User: The target is UPF0213 protein BT9727_0031 from Bacillus thuringiensis subsp. konkukian.

Target sequence: MEKNKHCFYVVECSDGSYYAGYTNHIEKRIGTHNSGRGAKYTRARLPVVLKYVEFHEDKRTAMQAEYYFKQLNRKQKEEYMQKGERYVATKKLSTK

Starting minibinder: MSLAEIVEALERAVEEALRTGDAEAGAARLEKYLAAAYQKKLEGEISFNEFMQIFRLQVRKASRFYKEPTGRALYDFLMKMMGKYVELEERQ

Folding the sequences together gives this model.
Amino acid sequence: MEKNKHCFYVVECSDGSYYAGYTNHIEKRIGTHNSGRGAKYTRARLPVVLKYVEFHEDKRTAMQAEYYFKQLNRKQKEEYMQKGERYVATKKLSTK
Amino acid sequence: MSLAEIVEALERAVEEALRTGDAEAGAARLEKYLAAAYQKKLEGEISFNEFMQIFRLQVRKASRFYKEPTGRALYDFLMKMMGKYVELEERQ
């Protein structure tokens, strides 16, 4: 099934700020940003580096995640992204 | 090879390549162990999202060194592989 390509993503810009977006082709989108063909915000703050990504079954759920994330303050954004990392660390220990 | 061992091997591949400057050797190890991790997904031990979380940690580690040639090479390789696995999963 063609489910898992819808991405909510976050990049860290050269000034340390976060830019959140949606794409269905994550590696192409990051390349577009870094070639200077992306959003005006990121073009002024290159290079950008992928900091966080979520894969969703459809565009709607990915865009809902993006919208929710954009409502968060910086501390909350960092906690949101860190939560995904703790999940992997916990899963690694539990699958022994 | 257990999942825990695969994750440790991925982490060591990134760390060793950054330490030695040998991005080509690092990429070869990453490709090998990412395939092993994806096999665990195919066998049902982990979901695709769990596989991608393991993957994303390596991307983030390499991204901290993006301005250095080795870090950038590893990052670019991992981004290419991410696209490959997303496409492969879409065909399952």
């Amino acid at each position: 099934m063609e489910k898992n390509k819808h991405c909510f993503y976050v990049v860290e810009c050269s000034d340390g700020s976060y830019y959140a977006g949606y794409t269905n082709h994550i590696e192409k989108r990051i390349g577009t940003h870094n070639s200077g063909r992306g959003a005006k915000y990121t073009r002024a703050r290159l290079p950008v580096v992928l900091k966080y990504v979520e894969f969703h079954e459809d565009k709607r759920t990915a865009m809902q995640a993006e919208y929710y994330f954009k409502q968060l303050n910086r501390k909350q954004k960092e906690e949101y992204m860190q939560k995904g990392e703790r999940y992997v660390a916990t899963k690694k220990l539990s699958t022994k | 090879m257990s999942l825990a061992e695969i994750v440790e091997a991925l982490e060591r591949a990134v760390e060793e390549a950054l330490r030695t400057g040998d991005a080509e050797a690092g990429a070869a190890r990453l490709e090998k162990y990412l395939a092993a991790a994806y096999q665990k997904k195919l066998e049902g031990e982990i979901s695709f999202n769990e596989f991608m979380q393991i993957f994303r940690l390596q991307v983030r580690k390499a991204s901290r060194f993006y301005k250095e040639p080795t870090g950038r090479a590893l990052y670019d390789f991992l981004m290419k592989m991410m696209g490959k696995y997303v496409e492969l999963e879409e065909r399952q």

Expert: All structures and mutation effects discussed here are computed predictions, not measurements.

User: In binder helix 3, Glu50 hydrogen-bonds to target Tyr87 and forms a salt bridge with Lys91, while Met52 rests against target Phe55. True or false: p.Glu50Val+p.Met52Trp is predicted to bind less tightly than the starting design.

Expert: False; predicted binding is roughly equal, so the starting design remains the current lead. The pose shifts and the salt bridge goes, but Val50 still meets target Tyr87, and Trp52 meets Phe55. That bridge may be dispensable.

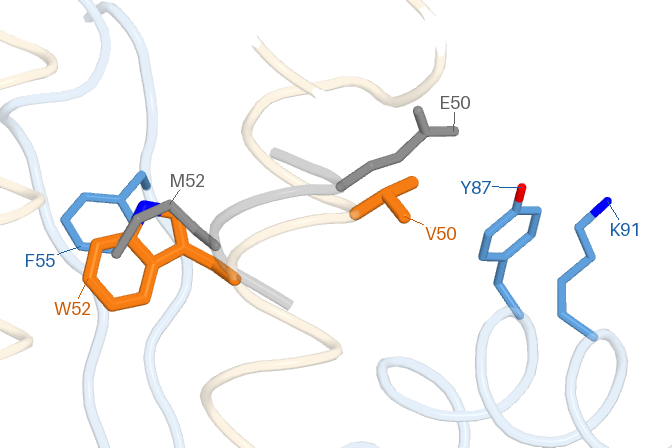
The p.Glu50Val+p.Met52Trp sites with target Phe55, Tyr87 and Lys91, showing old side chains in gray, new ones in orange and target residues in blue. Throughout, dashed lines are the polar contacts of just the one model drawn; the text follows the consensus of the predictions, so the two can differ.

User: Binder Leu57 in helix 3 contacts target Glu85 and Val88, and Met79 in helix 4 contacts target Glu27, Ile30 and Leu50. Is p.Leu57Gln+p.Met79Phe expected to bind more poorly, as my colleague thinks?

Expert: Yes, predicted binding is far poorer, and no reliable arrangement emerges. Glutamine may be too polar beside target Val88, or phenylalanine too rigid for methionine's space, but their effects cannot be separated.

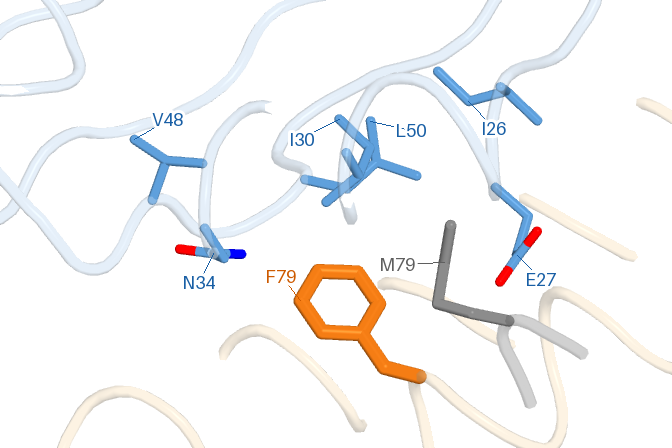
The p.Met79Phe site with target residues including Glu27, Ile30 and Leu50.

User: Binder Lys67, in a loop, has no lasting target contact. Would p.Lys67Ile count as affinity-maturing in the predictions?

Expert: No, it erodes predicted affinity, and the binder's placement becomes uncertain. The contacts do not explain why.

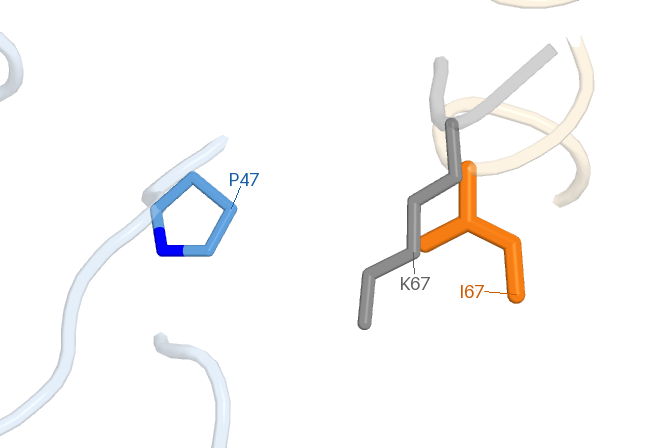
The p.Lys67Ile site with target Pro47.

User: Binder Ile54 in helix 3 grazes target Val88, and Glu90 in helix 4 touches target Glu2 and Lys5. Would p.Ile54Val+p.Glu90Tyr help or hurt?

Expert: Neither, really, in the prediction. Val54 settles against target Val88, and Tyr90 makes a backbone-to-backbone hydrogen bond with target Lys3. Salt bridges to target Lys91 and Lys92 disappear, perhaps offsetting those gains.

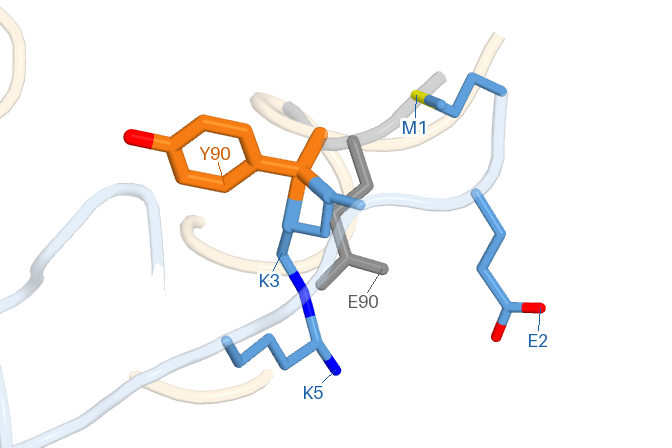
The p.Glu90Tyr site with target Met1, Glu2, Lys3 and Lys5.

User: In binder helix 3, Arg56 and Arg60 both form salt bridges with target Glu85. The former also touches target Tyr52 and Val53, and the latter lies near Lys51. Does p.Arg56Tyr+p.Arg60Ala undermine what the current lead does well?

Expert: No, it builds on it: predicted binding improves, and this becomes the current lead. In a shifted pose, Tyr56 lies against target Ile26, Leu50, Val53 and Phe55, while Ala60 touches Glu85. An aromatic ring plausibly suits that hydrophobic patch, and losing Arg60 may ease repulsion from target Lys51. Either mutation could be responsible.

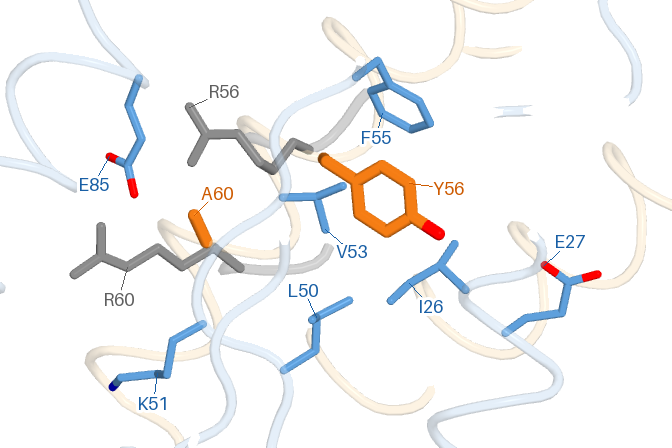
The p.Arg56Tyr+p.Arg60Ala sites with target residues including Ile26, Leu50, Lys51, Val53, Phe55 and Glu85.

User: Binder Tyr66, in a loop, leans on target Val49. Should p.Tyr66Ala be considered a downgrade?

Expert: Yes, a predicted downgrade. Ala66 scarcely reaches Val49, the pose shifts, and binder Tyr56 loses target Leu50. The ring at 66 probably helps seat the binder on this strand.

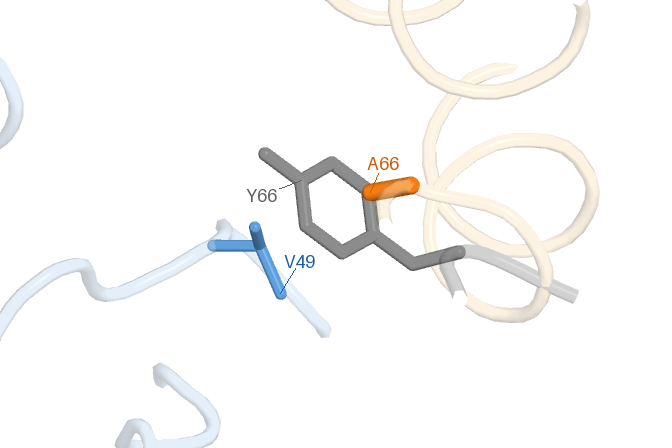
The p.Tyr66Ala site with target Val49.

User: Binder Glu50 now only brushes target Lys96. True or false: p.Glu50Gln is predicted to bind less tightly than the current lead.

Expert: False; predicted binding is about equal, and the mutation is not kept. Gln50 only skims target Lys92 and Leu93, suggesting that charge matters little at this peripheral position.

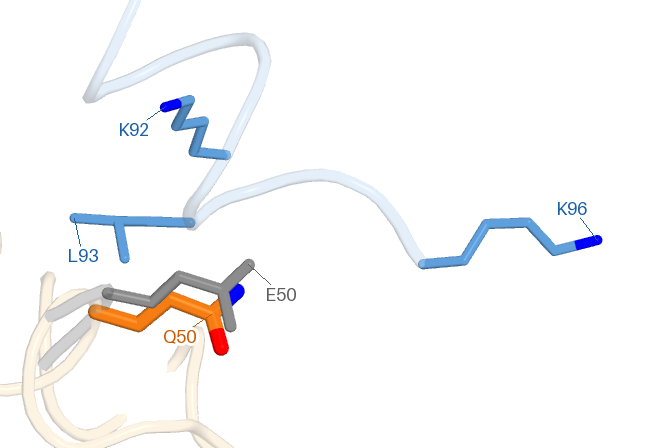
The p.Glu50Gln site with target Lys92, Leu93 and Lys96.

User: Binder Val86 in helix 4 touches target Glu27. My colleague expects poorer binding from p.Val86Tyr; what is your view?

Expert: It is predicted to bind far more strongly and becomes the current lead. Tyr86 spans target His25, Ile26 and Glu27 and hydrogen-bonds to the Ile26 backbone. The larger side chain likely covers surface that valine cannot reach.

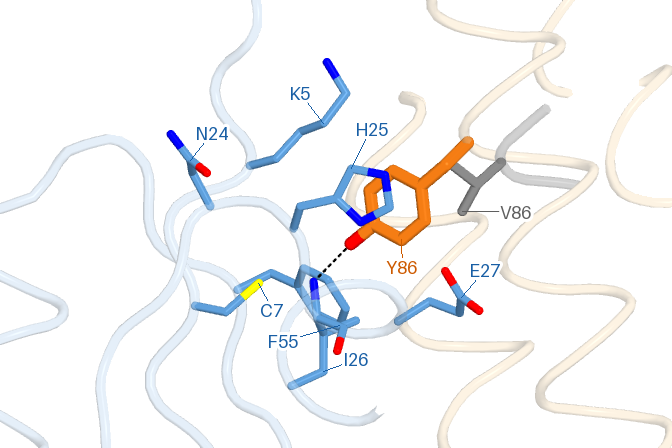
The p.Val86Tyr site with target residues including His25, Ile26 and Glu27.

User: Binder Tyr86 has those contacts, while Ala60 lightly touches target Lys51 and Glu85. Would p.Ala60Glu+p.Tyr86Asn be expected to mature affinity?

Expert: No, predicted affinity falls sharply. Glu60 sits near the like-charged target Glu85, and Asn86 hydrogen-bonds to target Glu27 but loses His25 and Ile26. Repulsion and the missing ring may both contribute.

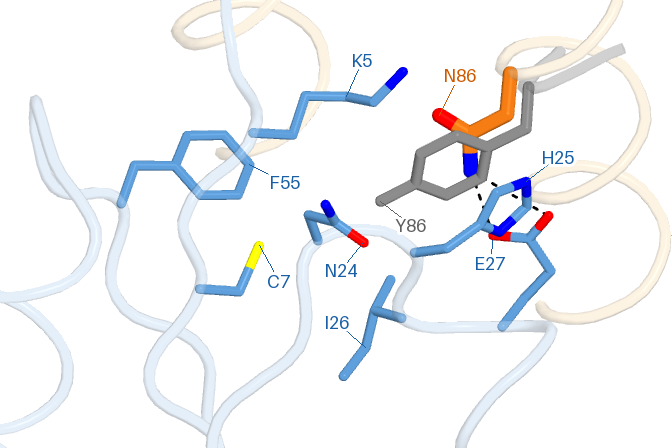
The p.Tyr86Asn site with target residues including His25, Ile26 and Glu27.

User: In binder helix 4, Met82 contacts target Glu27, which Gly83 just grazes. Would p.Met82Asn+p.Gly83Arg help or hurt?

Expert: Neither, as modelled, so the current lead stays. Both new residues contact Glu27, Arg83 through a salt bridge. Exposed charge pairs often gain little over contact with water, which may apply here.

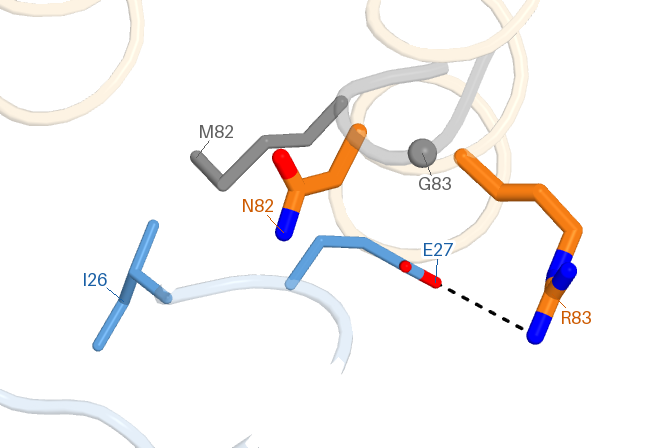
The p.Met82Asn+p.Gly83Arg sites with target Ile26 and Glu27.

User: Binder Tyr75 in helix 4 lies against target Val49 and Leu50 and hydrogen-bonds to the Leu50 backbone. Does p.Tyr75Trp undermine the current lead?

Expert: Yes, it severely undermines predicted binding. Trp75 keeps those contacts, so they do not explain the drop. Binder Met79 loses target Glu27 and Leu50, however, hinting that the bulkier ring disturbs neighboring packing.

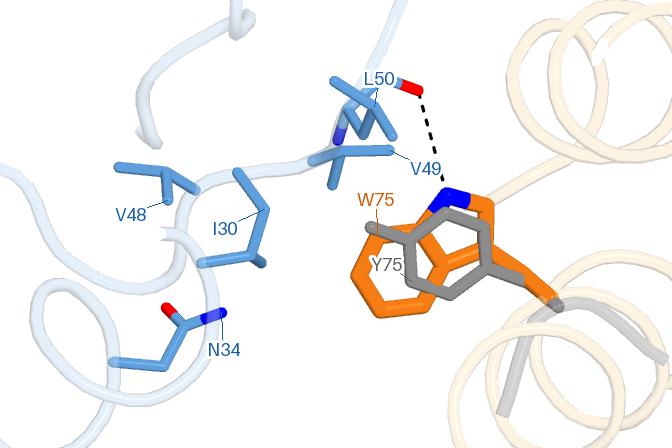
The p.Tyr75Trp site with target residues including Ile30, Val49 and Leu50.

User: Binder Gly83 hardly touches target Glu27, while Tyr86 covers target His25 through Glu27. Is p.Gly83Ala+p.Tyr86His a downgrade?

Expert: Yes, predicted binding is weaker. The pose shifts, Ala83 has no stable contact, and His86 meets target His25 and hydrogen-bonds to Glu27 but misses Ile26. Losing that hydrophobic contact may matter, though alanine's role is not isolated.

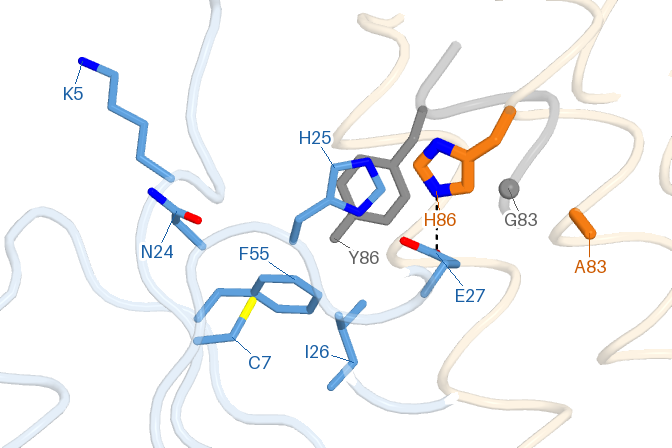
The p.Gly83Ala+p.Tyr86His sites with target residues including His25, Ile26 and Glu27.

User: Binder Glu45, in a loop, makes glancing contact with target Lys96. True or false: p.Glu45Lys is predicted to bind less tightly.

Expert: False; computed binding is much the same, and the current lead stays. Lys45 rests against Lys96, which also gains a salt bridge to binder Glu50. Contacts with this terminal target residue seem to add little.

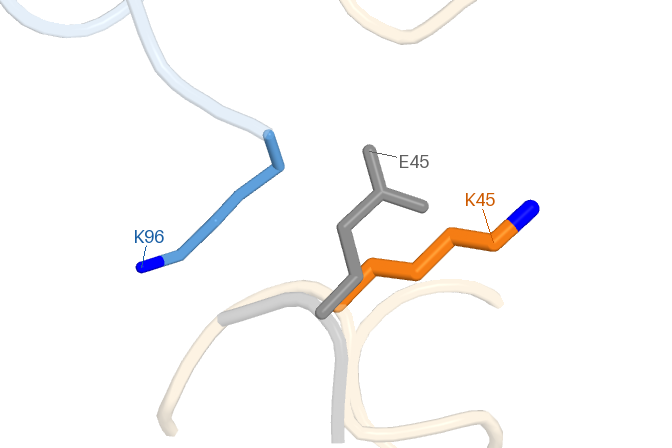
The p.Glu45Lys site with target Lys96.

User: Binder Ala4 in helix 1 has no consistent target contact, and Met82 touches target Glu27. Is my colleague right to expect poorer binding from p.Ala4Val+p.Met82Gly?

Expert: No, predicted binding is slightly stronger, making this the current lead. Val4 still has no regular partner, and Gly82 only grazes Glu27. Binder Tyr56 gains target Ile26 and Leu50 and a hydrogen bond to Glu27, while losing Tyr52. Removing methionine may give it room, but neither mutation is tested alone.

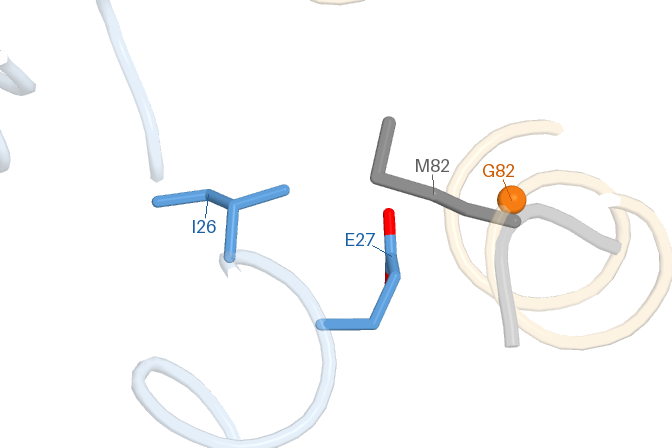
The p.Met82Gly site with target Ile26 and Glu27.

User: With binder Gly82 grazing target Glu27 and Tyr86 covering target His25 through Glu27, would p.Gly82Met+p.Tyr86His be expected to mature affinity?

Expert: No, it greatly erodes predicted affinity. Met82 contacts Glu27 again, binder Tyr56 loses its hydrogen bond there, and His86 touches target His25 and Glu27 without Ile26. Histidine again seems a poor substitute for tyrosine, though restoring methionine may contribute.

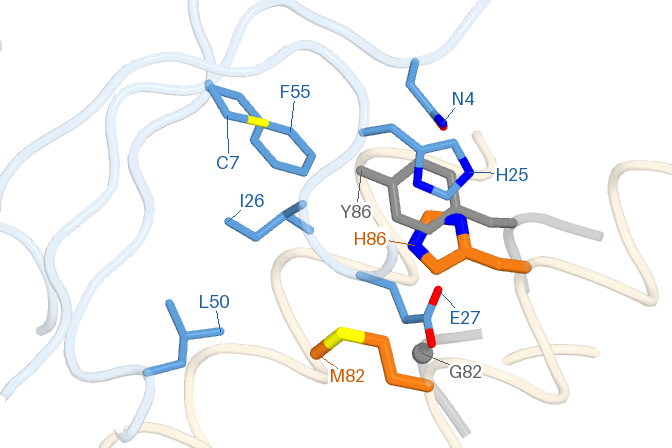
The p.Gly82Met+p.Tyr86His sites with target residues including His25, Ile26 and Glu27.

User: Which design is best overall?

Expert: The one carrying p.Ala4Val+p.Arg56Tyr+p.Arg60Ala+p.Met82Gly+p.Val86Tyr. It is predicted to bind far better than the starting design, with a confidently modelled interface.

Final sequence: MSLVEIVEALERAVEEALRTGDAEAGAARLEKYLAAAYQKKLEGEISFNEFMQIFYLQVAKASRFYKEPTGRALYDFLMKMGGKYYELEERQ

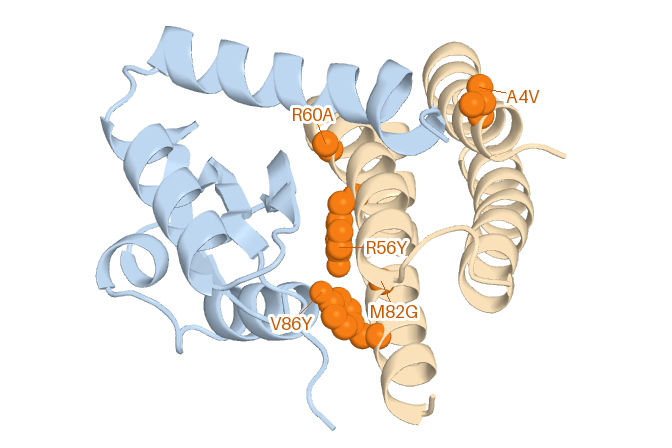
The whole final complex, with the target pale blue, the binder pale orange and side chains that differ from the start as orange spheres.

User: What does this target want from a binder?

Expert: The predictions favor aromatic and hydrophobic side chains on binder helices 3 and 4. The clearest case is tyrosine at 86, covering target His25, Ile26 and Glu27. Tyrosine at 56, introduced together with a small residue at 60, suits the patch of target Ile26, Leu50, Val53 and Phe55. Binder Tyr66 and Tyr75 hold the target strand around Val49. Binder Leu57 meets the target helix at Glu85, Val88 and Ala89, and the flexible binder Met79 fits against target Ile30 and Leu50.

The predictions disfavor alanine at binder position 66, isoleucine at 67 and tryptophan at 75. Paired mutations also argue, less cleanly, against asparagine or histidine at 86, glutamate at 60, and glutamine at 57 with phenylalanine at 79. Variants that change charge at 45, 50, 83 or 90 make little difference, so the predictions favor well-fitted rings and hydrophobic packing over extra peripheral salt bridges.